Interviewer: The target is the antitoxin SocA-like Panacea domain-containing protein from Candidatus Avisuccinivibrio stercorigallinarum.

Target sequence: MKAQDLAYAIIDYAQRQRRPVNNISLQHLLFCCALSNYAAREGRLIEDEAFEAWSHGPVIRNIYVEFAHCGARDISKRFDKVQLMPANITKTLNYWLQRGPWDLIDRTCIRNGAWDRSRDPYVRTIIPESYIQEDAQTYGI

Starting minibinder: DDFFEIAEESGGNVDSLFDVLRRMRNPSPEDAREILRYILELARRNGASEEEIQELKDYFEYYYPR

Predicted starting complex, target first:
């Protein structure tokens, strides 16, 4: 899927579940979805953009920039249509939308996981897809 | 108090300040506000951009809503 299509689908799905997301939880959820796809052996979910290791977690830069104006507030954007998500992705969202912020960051920033192995105090490095695959295989989702 | 000392020893590097914030799960509201003010001051002294300052504020608001 394209990153923007998935981001819009997540925002719409979360609103329908009455558990709206903000820009920070959206980035964590995007990463959880990418992990889920590897854990289900479906390969790379987000094909057109990479995750970067930012100090506060894994981020898809263009999605973060699009919603940066919201700060930490809930994203209120509405969509006429969104792309259909695979069943393993909606199952993952059903679990993580019920979790708190500490649960999300504990999983996405797990010690020795993809984000932790990629982080650098000075450079927002690209998180290799192989690291995300190894993370999902080692720690599940 | 321990968080203030750890943050000072980090030298104000933004990545290290996020590590401090991740350790601070249940501060009192007064402590949370003081820690945020101090962390932002350290980040600015260490040359943090206004974008980095805003990211710290957003992170703090998300994890410590009041």
């Amino acid at each position: 899927m394209k990153a923007q299509d998935l981001a819009y689908a997540i925002i719409d799905y979360a609103q329908r579940q009455r558990r709206p997301v903000n820009n920070i939880s959206l980035q964590h959820l995007l990463f959880c979805c990418a992990l889920s796809n590897y854990a289900a052996r479906e390969g790379r979910l987000i094909e057109d953009e990479a995750f970067e290791a930012w100090s506060h977690g894994p981020v898809i830069r263009n999605i973060y920039v699009e919603f940066a104006h919201c700060g930490a507030r809930d994203i209120s954007k509405r969509f006429d249509k969104v792309q259909l998500m695979p069943a393993n992705i909606t199952k993952t969202l059903n679990y993580w939308l019920q979790r708190g912020p500490w649960d999300l960051i504990d999983r996405t920033c797990i010690r020795n996981g993809a984000w932790d192995r990629s982080r650098d105090p000075y450079v927002r490095t690209i998180i290799p897809e192989s690291y995300i695959q190894e993370d999902a295989q080692t720690y599940g989702i | 108090d321990d968080f203030f000392e750890i943050a000072e020893e980090s030298g104000g590097n933004v990545d290290s300040l996020f590590d401090v914030l991740r350790r601070m799960r249940n501060p009192s509201p007064e402590d949370a506000r003081e820690i945020l003010r101090y962390i932002l001051e350290l980040a600015r002294r260490n040359g943090a951009s206004e974008e980095e300052i805003q990211e710290l504020k957003d992170y703090f608001e998300y994890y410590y809503p009041r």

Designer: Every structure and outcome here is a computed prediction, not an experimental measurement.

Interviewer: The first mutant pairs D15E with Y62S. Binder Asp15 hydrogen-bonds to target Ser55 and touches Pro121, while binder Tyr62 rests against target Asn22, Ile24, Ser25 and Pro101. Does binding improve over the start?

Designer: No, predicted binding falls sharply, and the binder cannot be placed reliably. Serine probably cannot fill the ring's space, though either swap could be responsible.

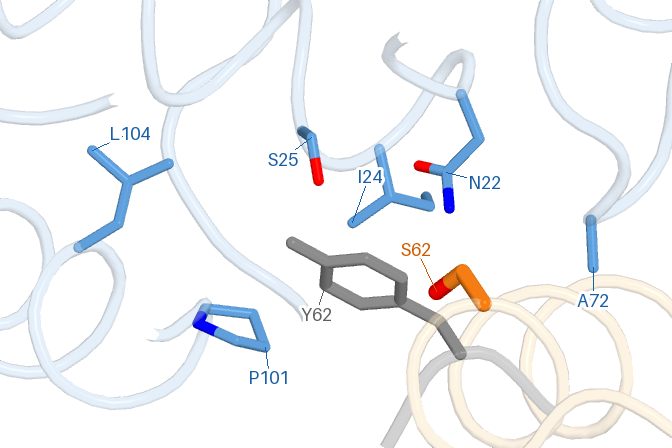
Y62S, with the old side chain gray, the new one orange, and target residues including Asn22, Ile24, Ser25 and Pro101 blue. The close-ups each come from a single predicted structure, whose polar contacts are dashed; the description keeps to bonds found in a majority of the models.

Interviewer: Binder Asp19 forms a salt bridge with target Arg119, and binder Tyr63 lies against target Pro101, Trp102 and Ile105. Could D19Y with Y63N strengthen binding?

Designer: No, it is expected to weaken greatly. No dependable pose emerges, plausibly because a charge pair and a hydrophobic contact disappear together.

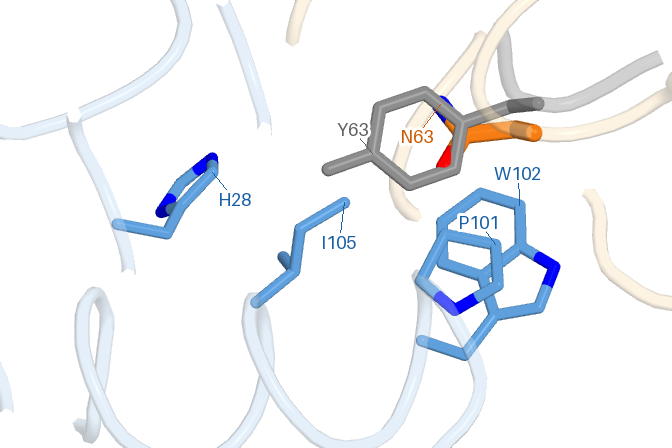
Y63N beside target His28, Pro101, Trp102 and Ile105.

Interviewer: Binder Glu55 touches target Trp54 and pairs with Arg124; binder Tyr64 touches target Trp102. Does E55D with Y64H raise, lower or preserve binding?

Designer: It preserves predicted binding, so the start remains the running best. Binder Asp55 keeps the salt bridge, meets target His56 and hydrogen-bonds to the target's own Tyr64. The new histidine still touches Trp102, so both replacements seem adequate here.

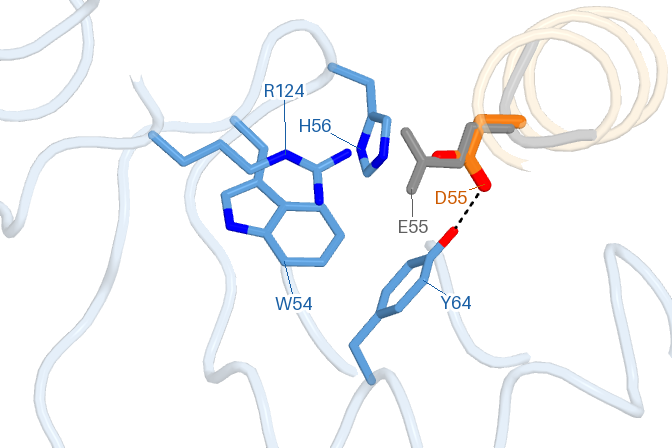
E55D among target Trp54, His56, Tyr64 and Arg124.

Interviewer: Next come V14P and R25E. Binder Val14 grazes target Ser55, while binder Arg25, in a loop, leans on target Trp102 and pairs with Asp106. Does this beat the running best?

Designer: No, modelled binding is much poorer. Proline still grazes Ser55, but glutamate finds no lasting contact. Asp106 may repel it, and proline may also disturb helix 2.

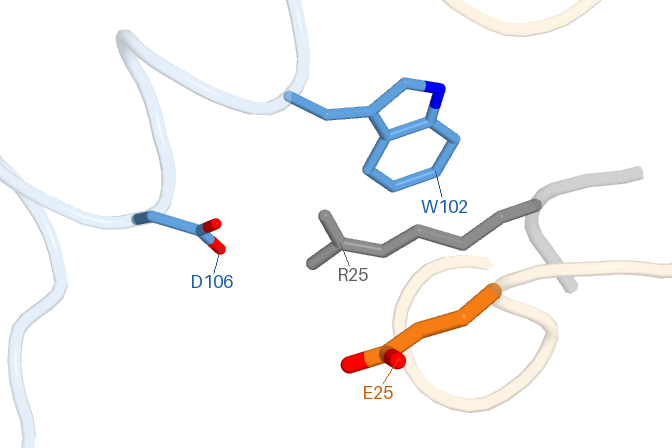
R25E near target Trp102 and Asp106.

Interviewer: Could D19E alone, lengthening the binder's partner for target Arg119, boost binding?

Designer: No, it is predicted to stay level, and the swap is not kept. The salt bridge survives, which probably suffices here, although binder Glu55 loses touch with target Trp54.

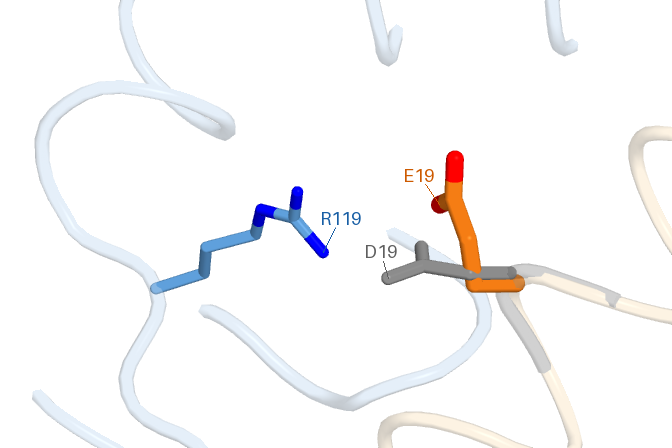
D19E beside target Arg119.

Interviewer: D19A changes that same partner of Arg119, and E61L replaces a binder glutamate resting on target Ala72. Together, which way do they move binding?

Designer: Far down, in the prediction, with no trustworthy pose. Alanine cannot form the salt bridge, a plausible cause, but its effect cannot be separated from leucine's.

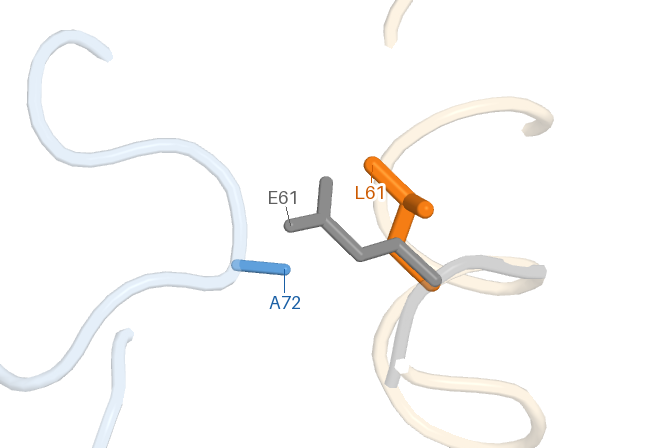
E61L beside target Ala72.

Interviewer: Now D15M with Y59F. Binder Asp15 contacts target Ser55 and Pro121, and binder Tyr59, in helix 4, contacts target His56 and Ile105. Is binding better than in the running best?

Designer: Yes, predicted binding improves, and this becomes the running best. Methionine gives up the hydrogen bond but stretches across target Ser55, Arg119, Asp120 and Pro121. Phenylalanine keeps tyrosine's partners and adds target Trp102, while binder Glu55 gains target His56. Broader packing may explain the gain, though neither swap can claim it alone.

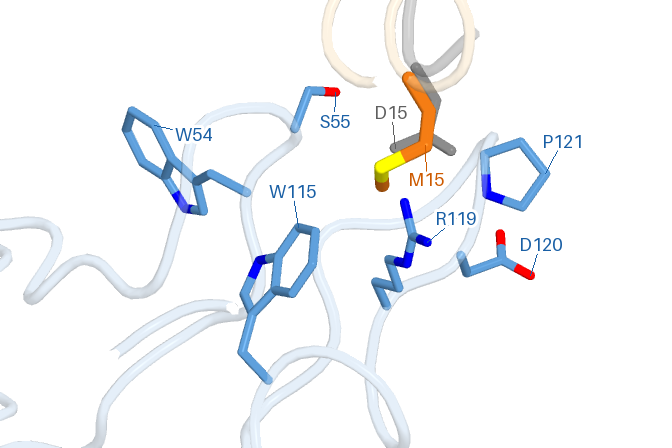
D15M among target Ser55, Arg119, Asp120 and Pro121.

Interviewer: With both carried forward, could S16Q and F18V add strength? Binder Ser16 has no stable target contact, while binder Phe18 sits against target Ser55 and His56.

Designer: No, computed binding drops steeply. Glutamine only brushes target Pro121, valine loses His56, and binder Phe59 leaves target Trp102 and Ile105. The missing ring may have supported the neighboring packing too.

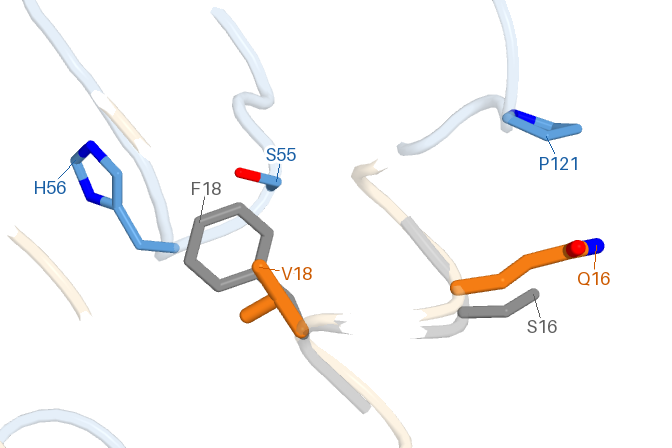
F18V and S16Q near target Ser55, His56 and Pro121.

Interviewer: Binder Leu21, in helix 2, just reaches target Trp102. Does L21F raise, lower or preserve binding?

Designer: It lowers predicted binding. The ring still only skims Trp102. Binder Tyr63 gains a hydrogen bond to the backbone of target Pro101, but binder Met15, Glu55 and Phe59 lose some packing, suggesting that the bulk shifts the fit.

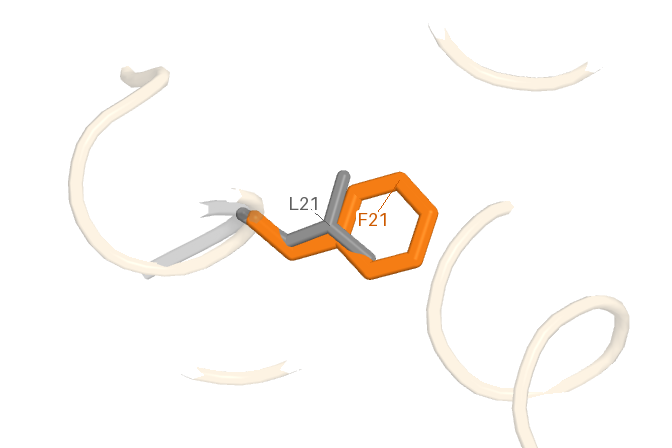
L21F, with no target residue close enough to draw.

Interviewer: D19N removes the binder charge paired with target Arg119, and E52D shortens a helix 4 residue that brushes target Arg124. Is this mutant an improvement?

Designer: No, it is predicted to bind far less well, and its placement is uncertain. Asparagine has roughly aspartate's size, so charge may be what matters, with E52D a possible contributor.

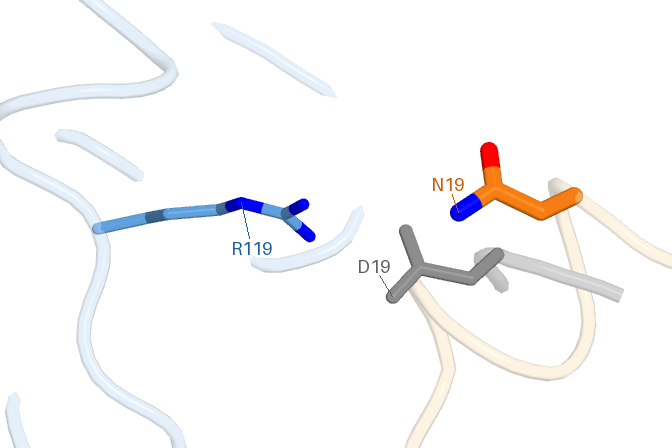
D19N near target Arg119, with the mutant laid onto the earlier design's pose.

Interviewer: Could V14P by itself help, where the binder's valine lightly touches target Ser55?

Designer: No, binding is expected to decline. Proline keeps that light touch, and binder Met15 gains a backbone hydrogen bond to Ser55 while trading target Asp120 for Trp115. These contacts don't clearly explain the decline; proline may constrain the start of the helix unfavorably.

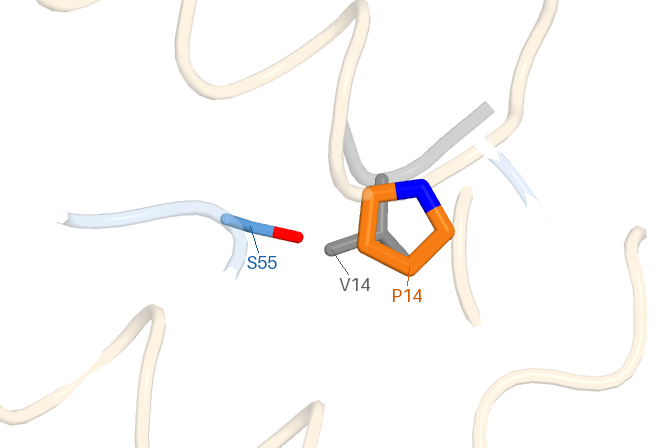
V14P beside target Ser55.

Interviewer: Binder Tyr63 covers target Pro101, Trp102 and Ile105, and binder Tyr64 also meets Trp102. What do Y63M and Y64M together do to binding?

Designer: They lower it in the model. Binder Met63 holds only Trp102, adding a backbone hydrogen bond, and Met64 scarcely reaches it. Flexible chains probably cover this patch less well than flat rings.

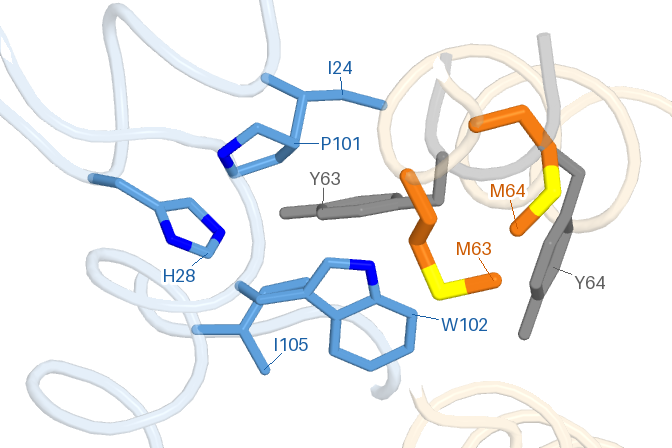
Y63M and Y64M near target Pro101, Trp102 and Ile105.

Interviewer: F18V now comes alone, removing the binder ring that lies on target Ser55 and His56. Does it improve on the running best?

Designer: No, predicted binding is far weaker, even without S16Q. Valine instead meets target Ile105, Cys109 and Trp115, and binder Arg22 moves its hydrogen bond from the backbone of Ser55 to that of Cys109. The smaller residue seems to let helix 2 settle into a poorer position.

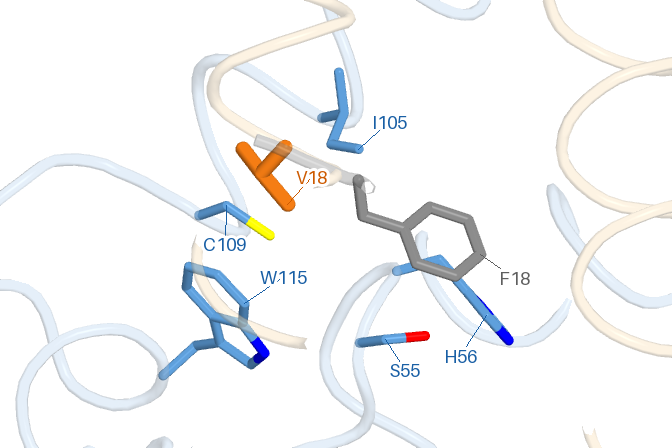
F18V among target Ser55, His56, Ile105, Cys109 and Trp115.

Interviewer: Binder Asn13, in a loop, skims target Pro121 and Tyr122; binder Phe59 contacts target His56, Trp102 and Ile105. Could N13L with F59W boost binding?

Designer: No, a large loss is predicted. Leucine settles against Tyr122, but the new tryptophan lacks the Trp102 contact, and binder Arg22 and Glu55 change partners. The larger ring may crowd the site, though it is not tested alone.

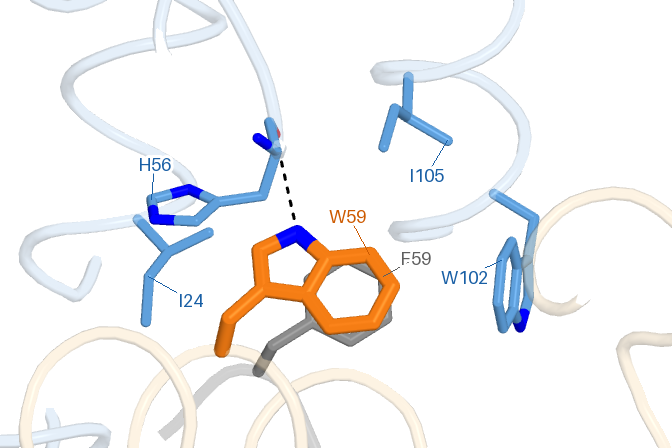
F59W among target Ile24, His56, Trp102 and Ile105.

Interviewer: Take D19E with E61M, at the binder positions touching target Arg119 and Ala72, respectively. Does binding rise, fall or hold?

Designer: Computed binding falls a long way. The salt bridge persists, but methionine hardly reaches Ala72, and binder Glu55 loses target His56. D19E was neutral earlier, which casts suspicion on E61M, but the background has since changed.

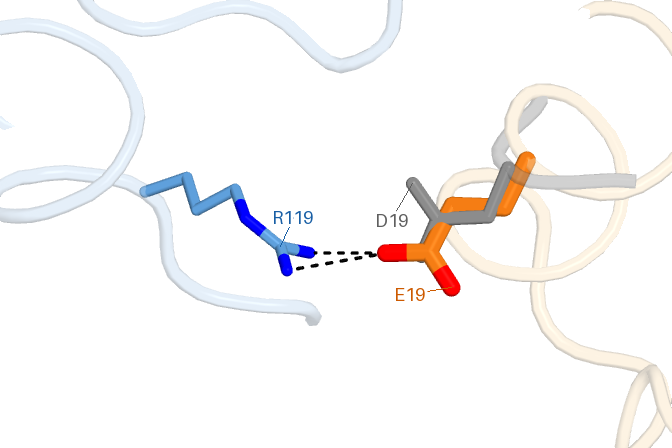
D19E next to target Arg119.

Interviewer: F18L puts leucine in place of the binder ring on target Ser55 and His56. Is that better than the running best?

Designer: No, predicted binding is much worse. Leucine only grazes Ser55 and loses His56. With valine also faring poorly, hydrophobicity alone appears insufficient; the ring's reach and flat shape probably matter.

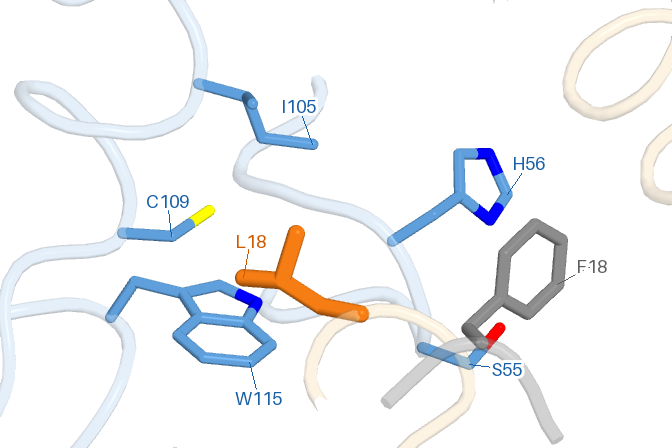
F18L with target Ser55, His56, Ile105, Cys109 and Trp115.

Interviewer: Binder Glu61 touches target Ala72, and binder Tyr62 spans target Asn22, Ile24, Ser25 and Pro101. Could E61V with Y62R tighten binding?

Designer: No, it is expected to weaken markedly. Valine retains Ala72, but arginine keeps only Asn22. As with serine earlier, losing the ring is a plausible cause, although both came with another swap.

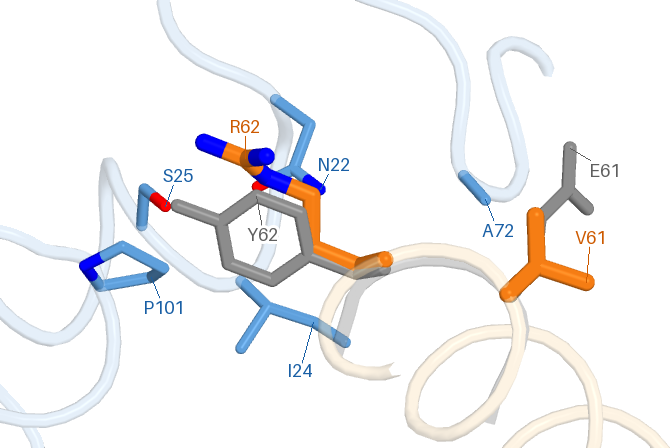
Y62R and E61V near target Asn22, Ile24, Ser25, Ala72 and Pro101.

Interviewer: Binder Asp19 pairs with target Arg119, while binder Glu55 pairs with target Arg124 and touches Trp54 and His56. Does D19E with E55D raise, lower or preserve binding?

Designer: It greatly lowers predicted binding. Binder Glu19 loses the salt bridge and only brushes Arg119. Binder Asp55 keeps Arg124 and His56 and hydrogen-bonds to target Tyr64, but leaves Trp54. Each swap appeared in a neutral mutant of the start, so tolerance for altered length seems to depend on the surrounding residues.

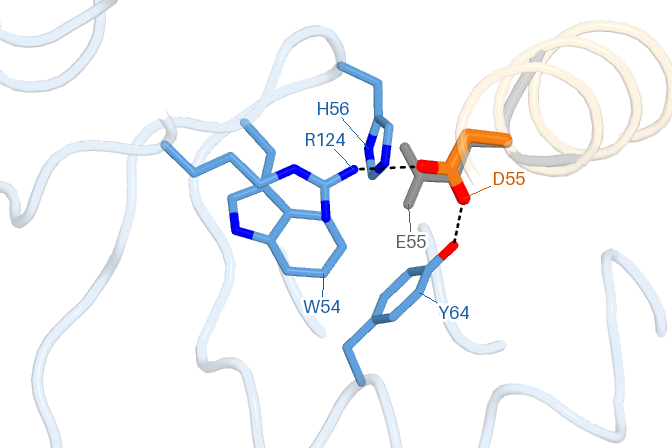
E55D with target Trp54, His56, Tyr64 and Arg124.

Interviewer: L36F changes a leucine in the binder's helix 3 that has no lasting target contact. Does binding improve over the running best?

Designer: Yes, predicted binding improves greatly, and the swap is kept. Phenylalanine makes no lasting target contact either, but binder Tyr63 gains target Ile24 while binder Phe59 loses target Trp102. Those contacts hardly explain so large a gain; the ring may improve how the binder's helices fit together.

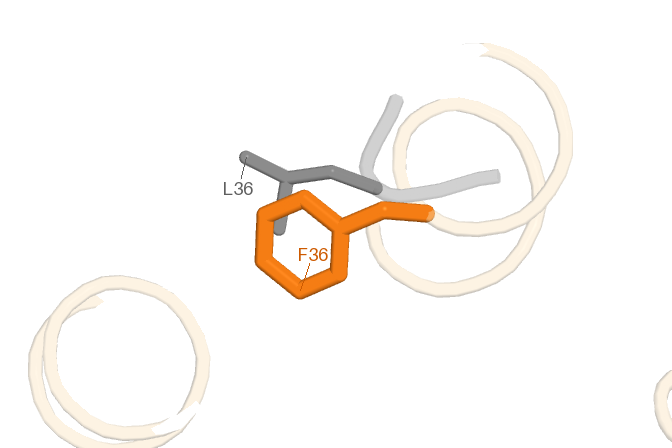
L36F, with no target residue near enough to show.

Interviewer: Which design is best overall?

Designer: The one carrying D15M, L36F and Y59F. It is predicted to bind far better than the start, with a confidently modelled interface.

Final sequence: DDFFEIAEESGGNVMSLFDVLRRMRNPSPEDAREIFRYILELARRNGASEEEIQELKDFFEYYYPR

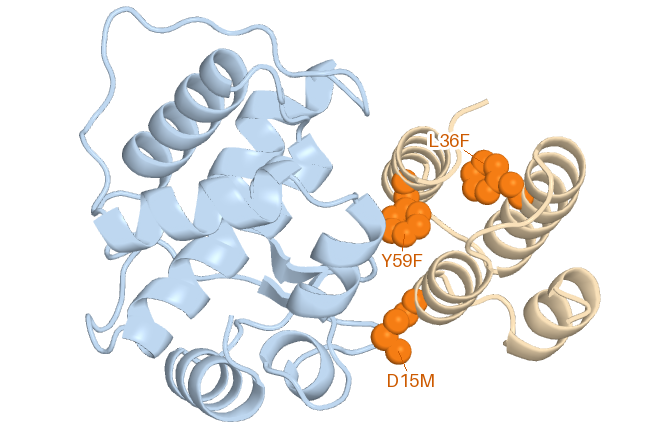
The whole final complex, with the target pale blue, the binder pale orange, and the side chains changed by D15M, L36F and Y59F as orange spheres.

Interviewer: What does this target want from a binder?

Designer: The predictions favor an aromatic binding face. Binder Phe18, against target Ser55 and His56, has the clearest support. On helix 4, binder Phe59 meets target His56 and Ile105, while binder Tyr62, Tyr63 and Tyr64 cover the patch around target Ile24, Pro101 and Trp102.

Around those rings, they favor complementary charges: binder Asp19 with target Arg119, binder Arg25 with target Asp106, and binder Glu51 and Glu55 with target Arg124. The best design also keeps binder Arg22 hydrogen-bonded to the backbone of target Ser55, lays binder Met15 along target Arg119 to Pro121, and has phenylalanine at binder position 36, outside the interface.

They disfavor smaller aliphatic residues at binder position 18, proline at 14 and phenylalanine at 21. With less certainty, because the swaps came in pairs, they also argue against removing the rings at 62 and 63, placing tryptophan at 59, making 61 hydrophobic, losing the charge at 19 or reversing it at 25. Even exchanges between aspartate and glutamate need rechecking when combined or moved into a new design.